The target is a GntR family transcriptional regulator from Erysipelotrichales.

Target sequence: MKNDFDPNLPIYIQVMEEIKKEIFASEYLPGSKLASVRELALEYGVNPNTIQKALSELERTGIIYSRRALGRFVSEDSNLISELKKDVSLDKVKVFIEEMRKLGFSKIEVIKMIEELD

Starting antibody Fv, with heavy (HC) and light (LC) chains each numbered sequentially: VH: EVQLLESGPELVRLGASVKVSCKASGYTFTSYYMYWVKQSHGKSLEWIGYINTKDGSASYNQKFKGKATLTVDKSSSTAFMHLNSLTSEDSAVYYCARNHFDPDRGSALAYWGQGTSVTVSS VL: DIVMTQAAPSVPVTPGESVSISCRSSKSPSDDLSGIEIYWFLQRPGQSPQLLIYRFSNLASGVPDRFSGSGSGTAFTLRISKVEAEDVGVYYCMQQYRKTITFGGGTKLDVK

Structure prediction before any mutation:
């Protein structure tokens, strides 16, 4: 079950973020049908209304789309998926760099540390 | 019209490498994923993987991880598949394929290259 | 992983007759997979695969309506009514599910 939720954040936001991560990690083929609201509610251990809200917000971004009477599908637009993934990834890098700056490291020092991690 | 033109037949030695190309035309290359399929013995089809043509990120069938490497060259609208450490089991026809999207009916692998025959000599 | 089985490697048929080609998935639709994406392809001798049926029962563009797809549970059928000589070739089923694409082993239609 995917139910290890942070109590300080709305559950539907955390469901959204998990589904986005799965799509970016290629856990769904482009154009594949997502599991139903009912199935996702079981997988996440949440109310179906929470799943509905998460899917509606994902739809607004274009990462998934609806087909009437057939359900929801992962976008096949490789440009759109690439740009959305880039935006999420850049935000994570910005947060990381800011935290390292608070610890007293310059960007150059952080880059060096990353190169040494092999 | 959408066309996928693959590179010509390859005769390669056991243990060598080969690179198959798939030149796309008639559409915006970076807006569609490219899929690769192996056909052994003239009757089996196996999915190898697919690649995001915008950023070059690839996903592989577990069976082909370590065997196949997918890349793209956006400037030439060309997808590539590299096969390493060839064995007789790699002798096959290799296809590139692209989906067709119909907003009412959905996605389907409707566009295929003509196939590239790879023969691994022992 | 998903296994797609086409038990008959070859099926003989006389032009004008009807034939059914069977395909079985190891993945049960009971996982709420009403959208299991079943596809059928024809590969004529010396040619690339040609899409016939996508998403269970939808005819691809330019495919005659004598082709139809059906099924229930894990068993799927391609039906060809009034078979023509041009229908000769190997028929493959395919399933797309989440991150996996799996083909059946193929069934050769031997048009007499």
């Amino acid at each position: 079950m995917k139910n290890d939720f942070d109590p300080n954040l709305p559950i539907y936001i955390q469901v959204m973020e998990e589904i986005k991560k799965e799509i970016f990690a290629s856990e769904y083929l482009p154009g594949s049908k997502l599991a139903s609201v009912r199935e996702l509610a079981l997988e996440y251990g949440v109310n179906p209304n929470t799943i509905q809200k998460a899917l509606s917000e994902l739809e607004r971004t274009g990462i998934i789309y609806s087909r009437r009477a057939l359900g929801r599908f992962v976008s096949e637009d490789s440009n759109l998926i690439s740009e959305l993934k880039k935006d999420v990834s850049l935000d994570k890098v910005k947060v990381f760099i800011e935290e390292m700056r608070k610890l007293g490291f310059s960007k150059i020092e952080v880059i060096k540390m990353i190169e040494e991690l092999d | 019209e959408v066309q996928l033109l693959e590179s010509g037949p390859e005769l390669v030695r056991l243990g060598a490498s080969v690179k198959v190309s798939c030149k796309a035309s008639g559409y915006t290359f970076t807006s569609y994923y490219m899929y690769w399929v192996k056909q052994s013995h003239g009757k089996s089809l196996e999915w190898i993987g697919y690649i995001n043509t915008k950023d070059g990120s690839a996903s592989y069938n577990q069976k082909f991880k370590g065997k196949a490497t997918l890349t793209v060259d956006k400037s030439s609208s060309t997808a590539f598949m590299h096969l390493n450490s060839l064995t007789s089991e790699d002798s096959a026809v290799y296809y590139c394929a692209r989906n067709h999207f119909d907003p009412d009916r959905g996605s389907a692998l409707a566009y295929w290259g003509q196939g590239t025959s790879v023969t691994v000599s022992s | 992983d998903i296994v797609m089985t086409q038990a008959a490697p070859s099926v003989p048929v006389t032009p004008g007759e009807s034939v059914s080609i069977s395909c079985r998935s190891s993945k049960s639709p009971s996982d709420d997979l009403s959208g299991i994406e079943i596809y059928w392809f024809l590969q004529r001798p010396g040619q690339s695969p040609q899409l016939l049926i996508y998403r269970f029962s939808n005819l691809a563009s330019g495919v005659p309506d004598r082709f139809s797809g059906s099924g229930s549970g894990t068993a799927f059928t391609l039906r060809i009514s009034k078979v023509e000589a041009e229908d000769v070739g190997v028929y493959y089923c395919m399933q797309q599910y989440r991150k996996t694409i799996t083909f059946g082993g193929g069934t050769k239609l031997d048009v007499k």

All structures and outcomes here are computed predictions, untested by experiment.

Problem: HC K54 packs against target N79 and S82, hydrogen-bonds to N79 and forms a salt bridge with E83. LC S34 hydrogen-bonds to target K33. How does HC K54Y + LC S34E compare with the starting design?

Solution: The mutant is a poorer predicted binder. HC Y54 keeps the packing but offers target E83 only a hydrogen bond, while LC E34 bonds to target S36 near acidic E39. The lost salt bridge and new repulsion may both count.

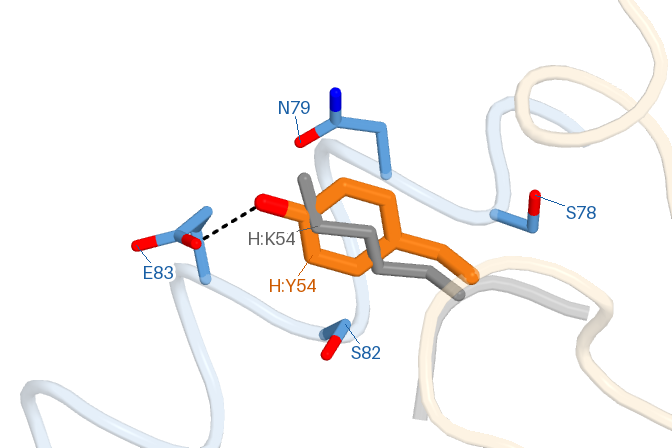
HC K54Y beside target N79, S82 and E83, with the old side chain gray, the new one orange and the target blue. Only one of the repeated predictions is pictured each time, with dashes for its possible hydrogen bonds; some don't hold up in repeat predictions, and the text doesn't count them.

Problem: LC D32 lies near the like-charged target E39. What happens with HC K54Y + LC D32S?

Solution: Predicted binding weakens greatly. LC S32 has no stable contact, and HC Y54 again lacks the salt bridge. Removing an apparent repulsion does not rescue the tyrosine, suggesting that this acidic spot prefers lysine.

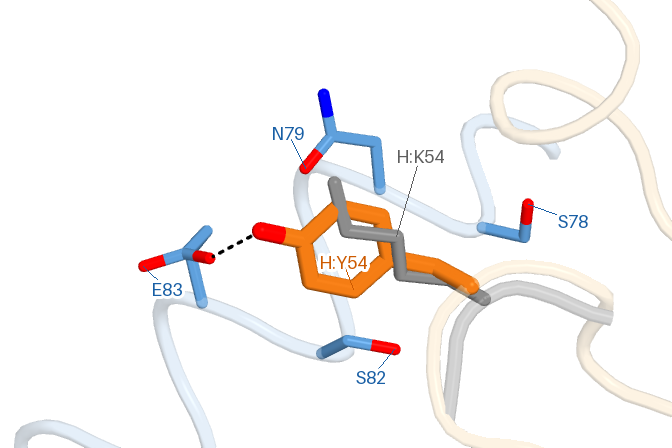
HC K54Y beside target S78, N79, S82 and E83.

Problem: In CDR-H1, HC Y32 makes a backbone hydrogen bond to target S78. Nearby HC Y35 grazes target L29 and P30. What does HC Y32D + HC Y35S do?

Solution: It ranks far lower. Neither new residue holds a contact, the pose shifts, and HC T30 and S31 lose their bonds to target S78 and N79. The tyrosines may support the loop's shape.

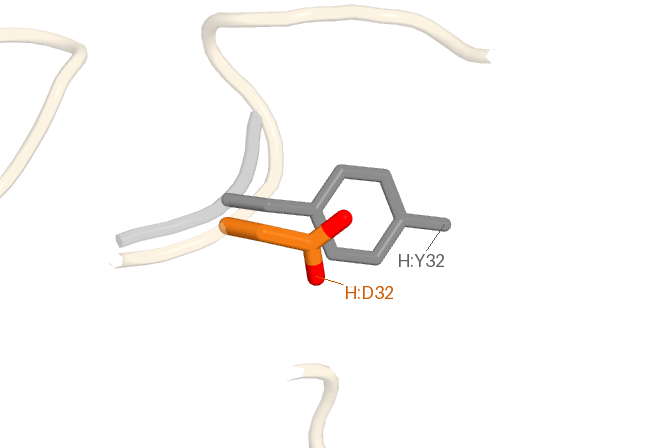
HC Y32D, with the old binder overlaid on the new pose and no target residue near enough to draw.

Problem: HC Y33 packs against target P30, E76 and S78. HC N52 rests on target S78 and hydrogen-bonds to its backbone. How does HC Y33T + HC N52S fare?

Solution: This mutant is a much poorer predicted binder, with no reliable placement on the target. Shrinking both residues probably removes too much support around target S78.

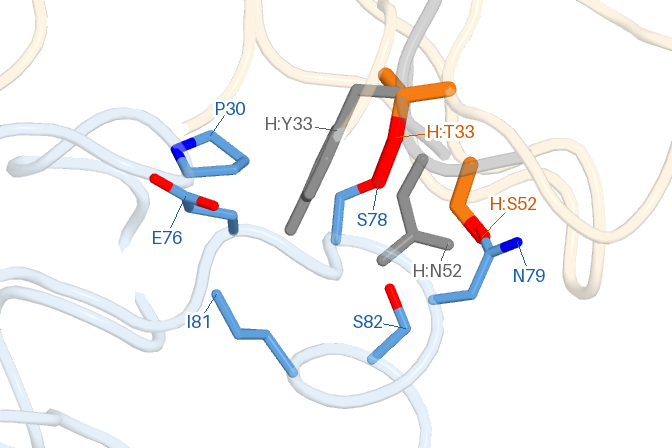
HC Y33T + HC N52S with target P30, E76 and S78.

Problem: LC T100, in CDR-L3, only brushes target L29. What follows from HC Y33S + LC T100W?

Solution: The pair is expected to hurt. HC S33 hydrogen-bonds to target S78 but loses the ring's packing, and the HC T30 and Y32 bonds to that serine disappear. LC W100 finds no steady partner. Small polar groups seem a poor exchange for a broad ring.

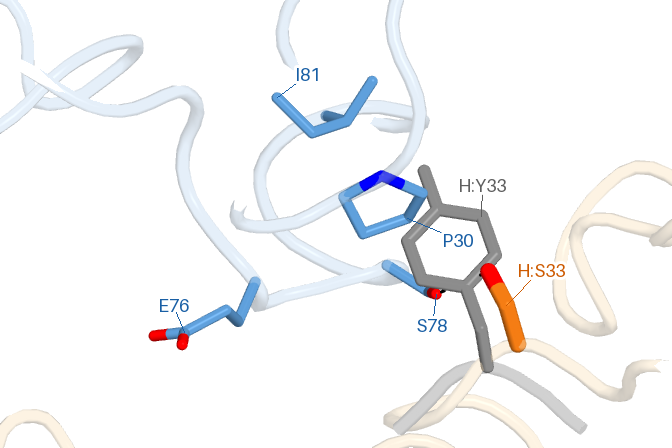
HC Y33S with target P30, E76, S78 and I81.

Problem: HC D55 packs against and hydrogen-bonds to target S82, while HC D104 makes a backbone hydrogen bond to target R67. What is the effect of HC D55Q + HC D104E?

Solution: It is expected to reduce affinity sharply. HC E104 keeps its bond, but HC Q55 leaves target S82 for K85. The short aspartate probably suits that helical serine better.

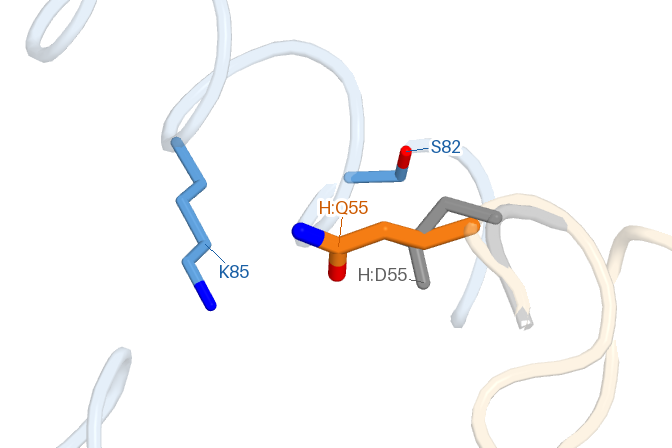
HC D55Q with target S82 and K85.

Problem: LC R98 lies against target Y28 and bonds backbone to backbone with L29. HC S57 and G106 skim target K85 and R67, respectively. Where does HC S57R + HC G106F + LC R98F rank?

Solution: It falls far below the starting design, and its pose is uncertain. Crowding at the two small positions or loss of the arginine could be responsible, but the effects cannot be separated.

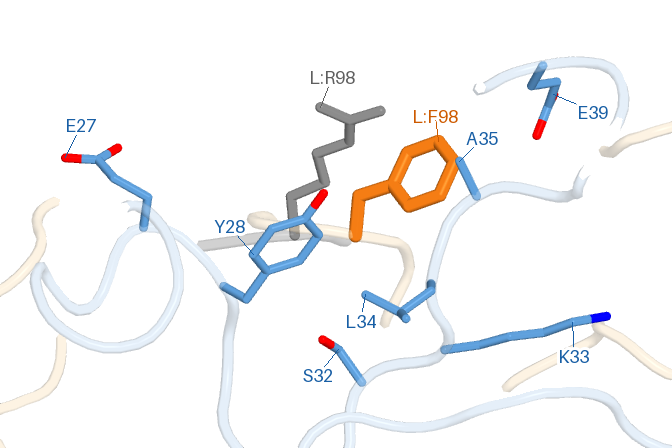
LC R98F with target residues including E27 and Y28.

Problem: LC R55, in CDR-L2, hydrogen-bonds to the target G31 backbone and packs on F73, close to positively charged R67. What does HC Y33W + LC R55E bring?

Solution: The combination is predicted to weaken binding. LC E55 gains a salt bridge with target R67 but gives up G31 and F73. HC W33 reaches target I81 and loses E76. One charge pair apparently cannot repay these losses.

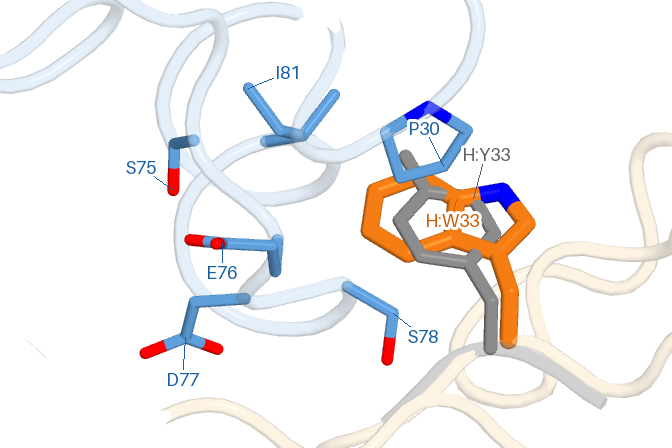
HC Y33W with target P30, E76, S78 and I81.

Problem: Return to the HC Y33 ring over target P30, E76 and S78, and the HC D104 bond to target R67. How does HC Y33M + HC D104E compare?

Solution: It ranks lower. HC M33 retains target P30 and S78 but misses E76, HC E104 only grazes target R67 and L70, and the HC K54 salt bridge is lost. Flexible methionine may fill this site less well than tyrosine.

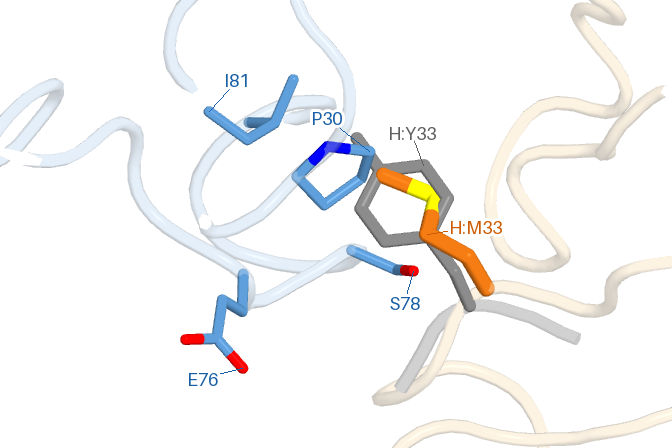
HC Y33M with target P30, E76, S78 and I81.

Problem: LC E37 lightly touches target G31, K33 and F73, and LC S34 bonds to that same lysine. What happens with HC Y33I + LC S34E + LC E37Y?

Solution: The result is a far poorer predicted binder without a dependable pose. No contacts can explain it, though every mutant replacing HC Y33 has ranked lower, always alongside other substitutions.

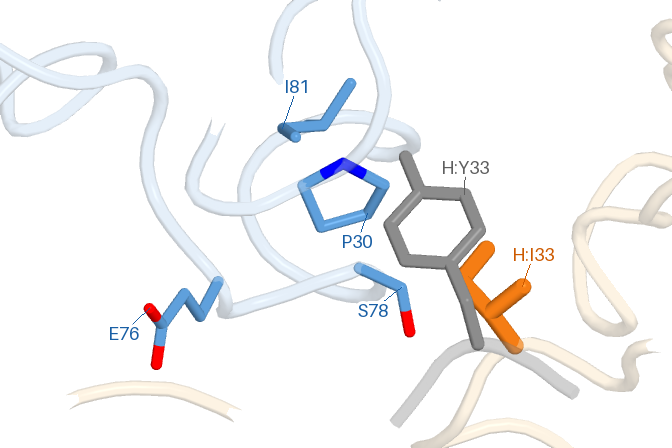
HC Y33I with target P30, E76, S78 and I81.

Problem: HC S31 and Y32 make backbone hydrogen bonds with target S78, and HC R105 brushes target R67. How does HC S31E + HC Y32F + HC R105K fare?

Solution: These substitutions are expected to reduce affinity. HC E31 preserves its bond, but HC F32 loses its own and HC K105 has no lasting contact. A ring alone may be insufficient to position CDR-H1.

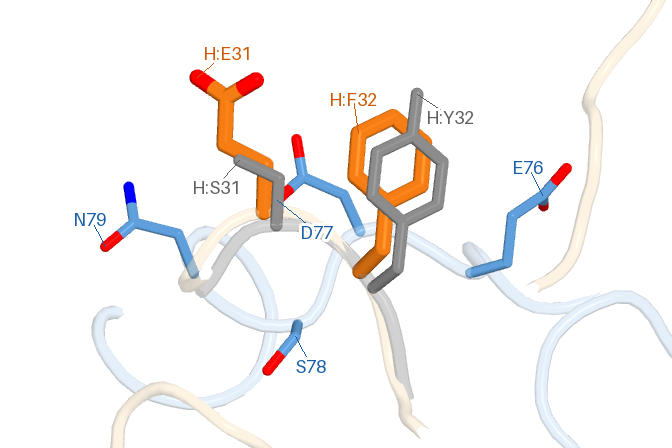
HC S31E + HC Y32F with target E76, D77, S78 and N79.

Problem: LC K99 meets target E27 through packing, a backbone hydrogen bond and a salt bridge. LC E37 and T100 make only glancing contacts. What does LC E37Q + LC K99S + LC T100S do?

Solution: It is a better predicted binder and becomes the current lead, carrying all three substitutions forward. LC S99 keeps the packing and backbone bond, LC Q37 packs on target K33, and LC S100 still brushes target L29. HC Y50 gains a hydrogen bond to target S26. The salt bridge appears dispensable, though no single substitution can take the credit.

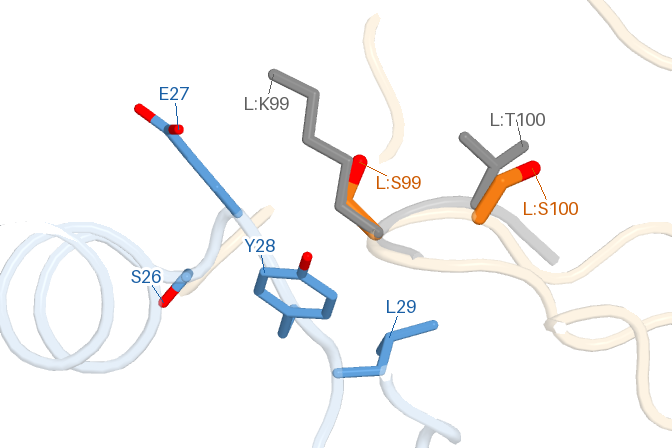
LC K99S + LC T100S with target S26, E27, Y28 and L29.

Problem: In the current lead, LC S99 holds target E27 by packing and a backbone bond, while HC S59 skims target S26. What follows from HC S59D + LC S99T?

Solution: The mutant ranks far lower and cannot be placed with confidence. An added acid near target E27, or a branched side chain against it, might disturb the fit.

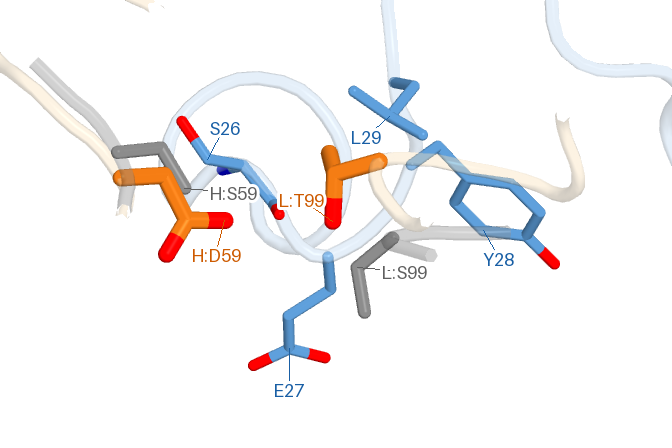
LC S99T + HC S59D, overlaid on the earlier design's pose, with target S26, E27, Y28 and L29.

Problem: LC P29 and L33, both in CDR-L1, have no stable target contact. How does LC P29A + LC L33D compare with the current lead?

Solution: It is predicted to strengthen binding, and both substitutions are kept. LC A29 remains out of contact, and LC D33 packs on target E39 despite their like charges. HC R105 now packs on target Y65 and R67, while LC Q37 loses target K33. The substituted residues' own contacts do not explain the gain, which may reflect loops resettling.

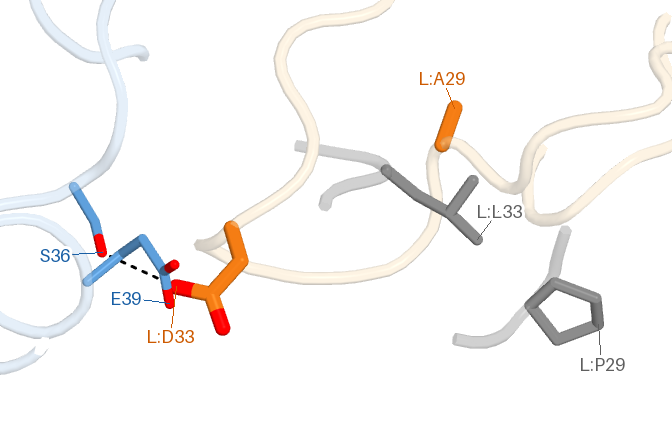
LC L33D + LC P29A with target S36 and E39, the old binder overlaid on the new pose.

The best design, LC P29A + L33D + E37Q + K99S + T100S, ranks far above the start and has a confidently predicted interface: VH: EVQLLESGPELVRLGASVKVSCKASGYTFTSYYMYWVKQSHGKSLEWIGYINTKDGSASYNQKFKGKATLTVDKSSSTAFMHLNSLTSEDSAVYYCARNHFDPDRGSALAYWGQGTSVTVSS VL: DIVMTQAAPSVPVTPGESVSISCRSSKSASDDDSGIQIYWFLQRPGQSPQLLIYRFSNLASGVPDRFSGSGSGTAFTLRISKVEAEDVGVYYCMQQYRSSITFGGGTKLDVK

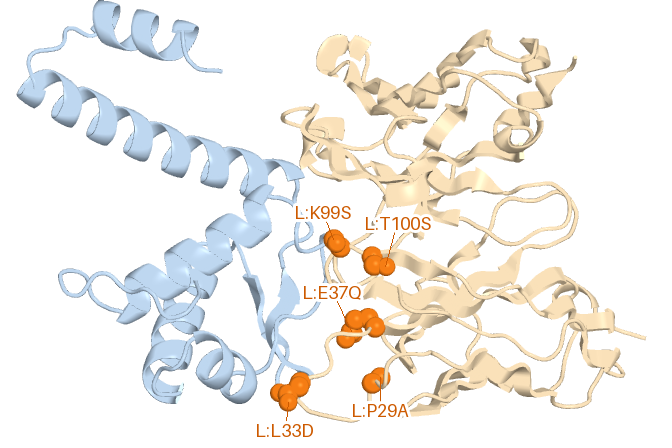
The final complex, with the target pale blue, the binder pale orange and the changed side chains as orange spheres.

The predictions favor preserving the heavy chain's hold on target E76 to E83. That means tyrosines at HC 32 and 33, HC N52 and the CDR-H1 backbone around target S78, a short aspartate at HC 55 for target S82, and lysine at HC 54 for target E83. HC Y50, LC Q96 and LC I101 cover target L29, with LC R98 against target Y28 and a small serine sufficient at LC 99.

They also favor keeping LC D32 and R55, which start near like charges but end in salt bridges with target R38 and E76, respectively. The gains come from smaller or similarly sized light-chain residues at the periphery. Although no substitution is tested alone, the pattern argues against replacing HC Y33, adding bulk at glancing contacts, or removing a charge merely because one neighbour looks repulsive.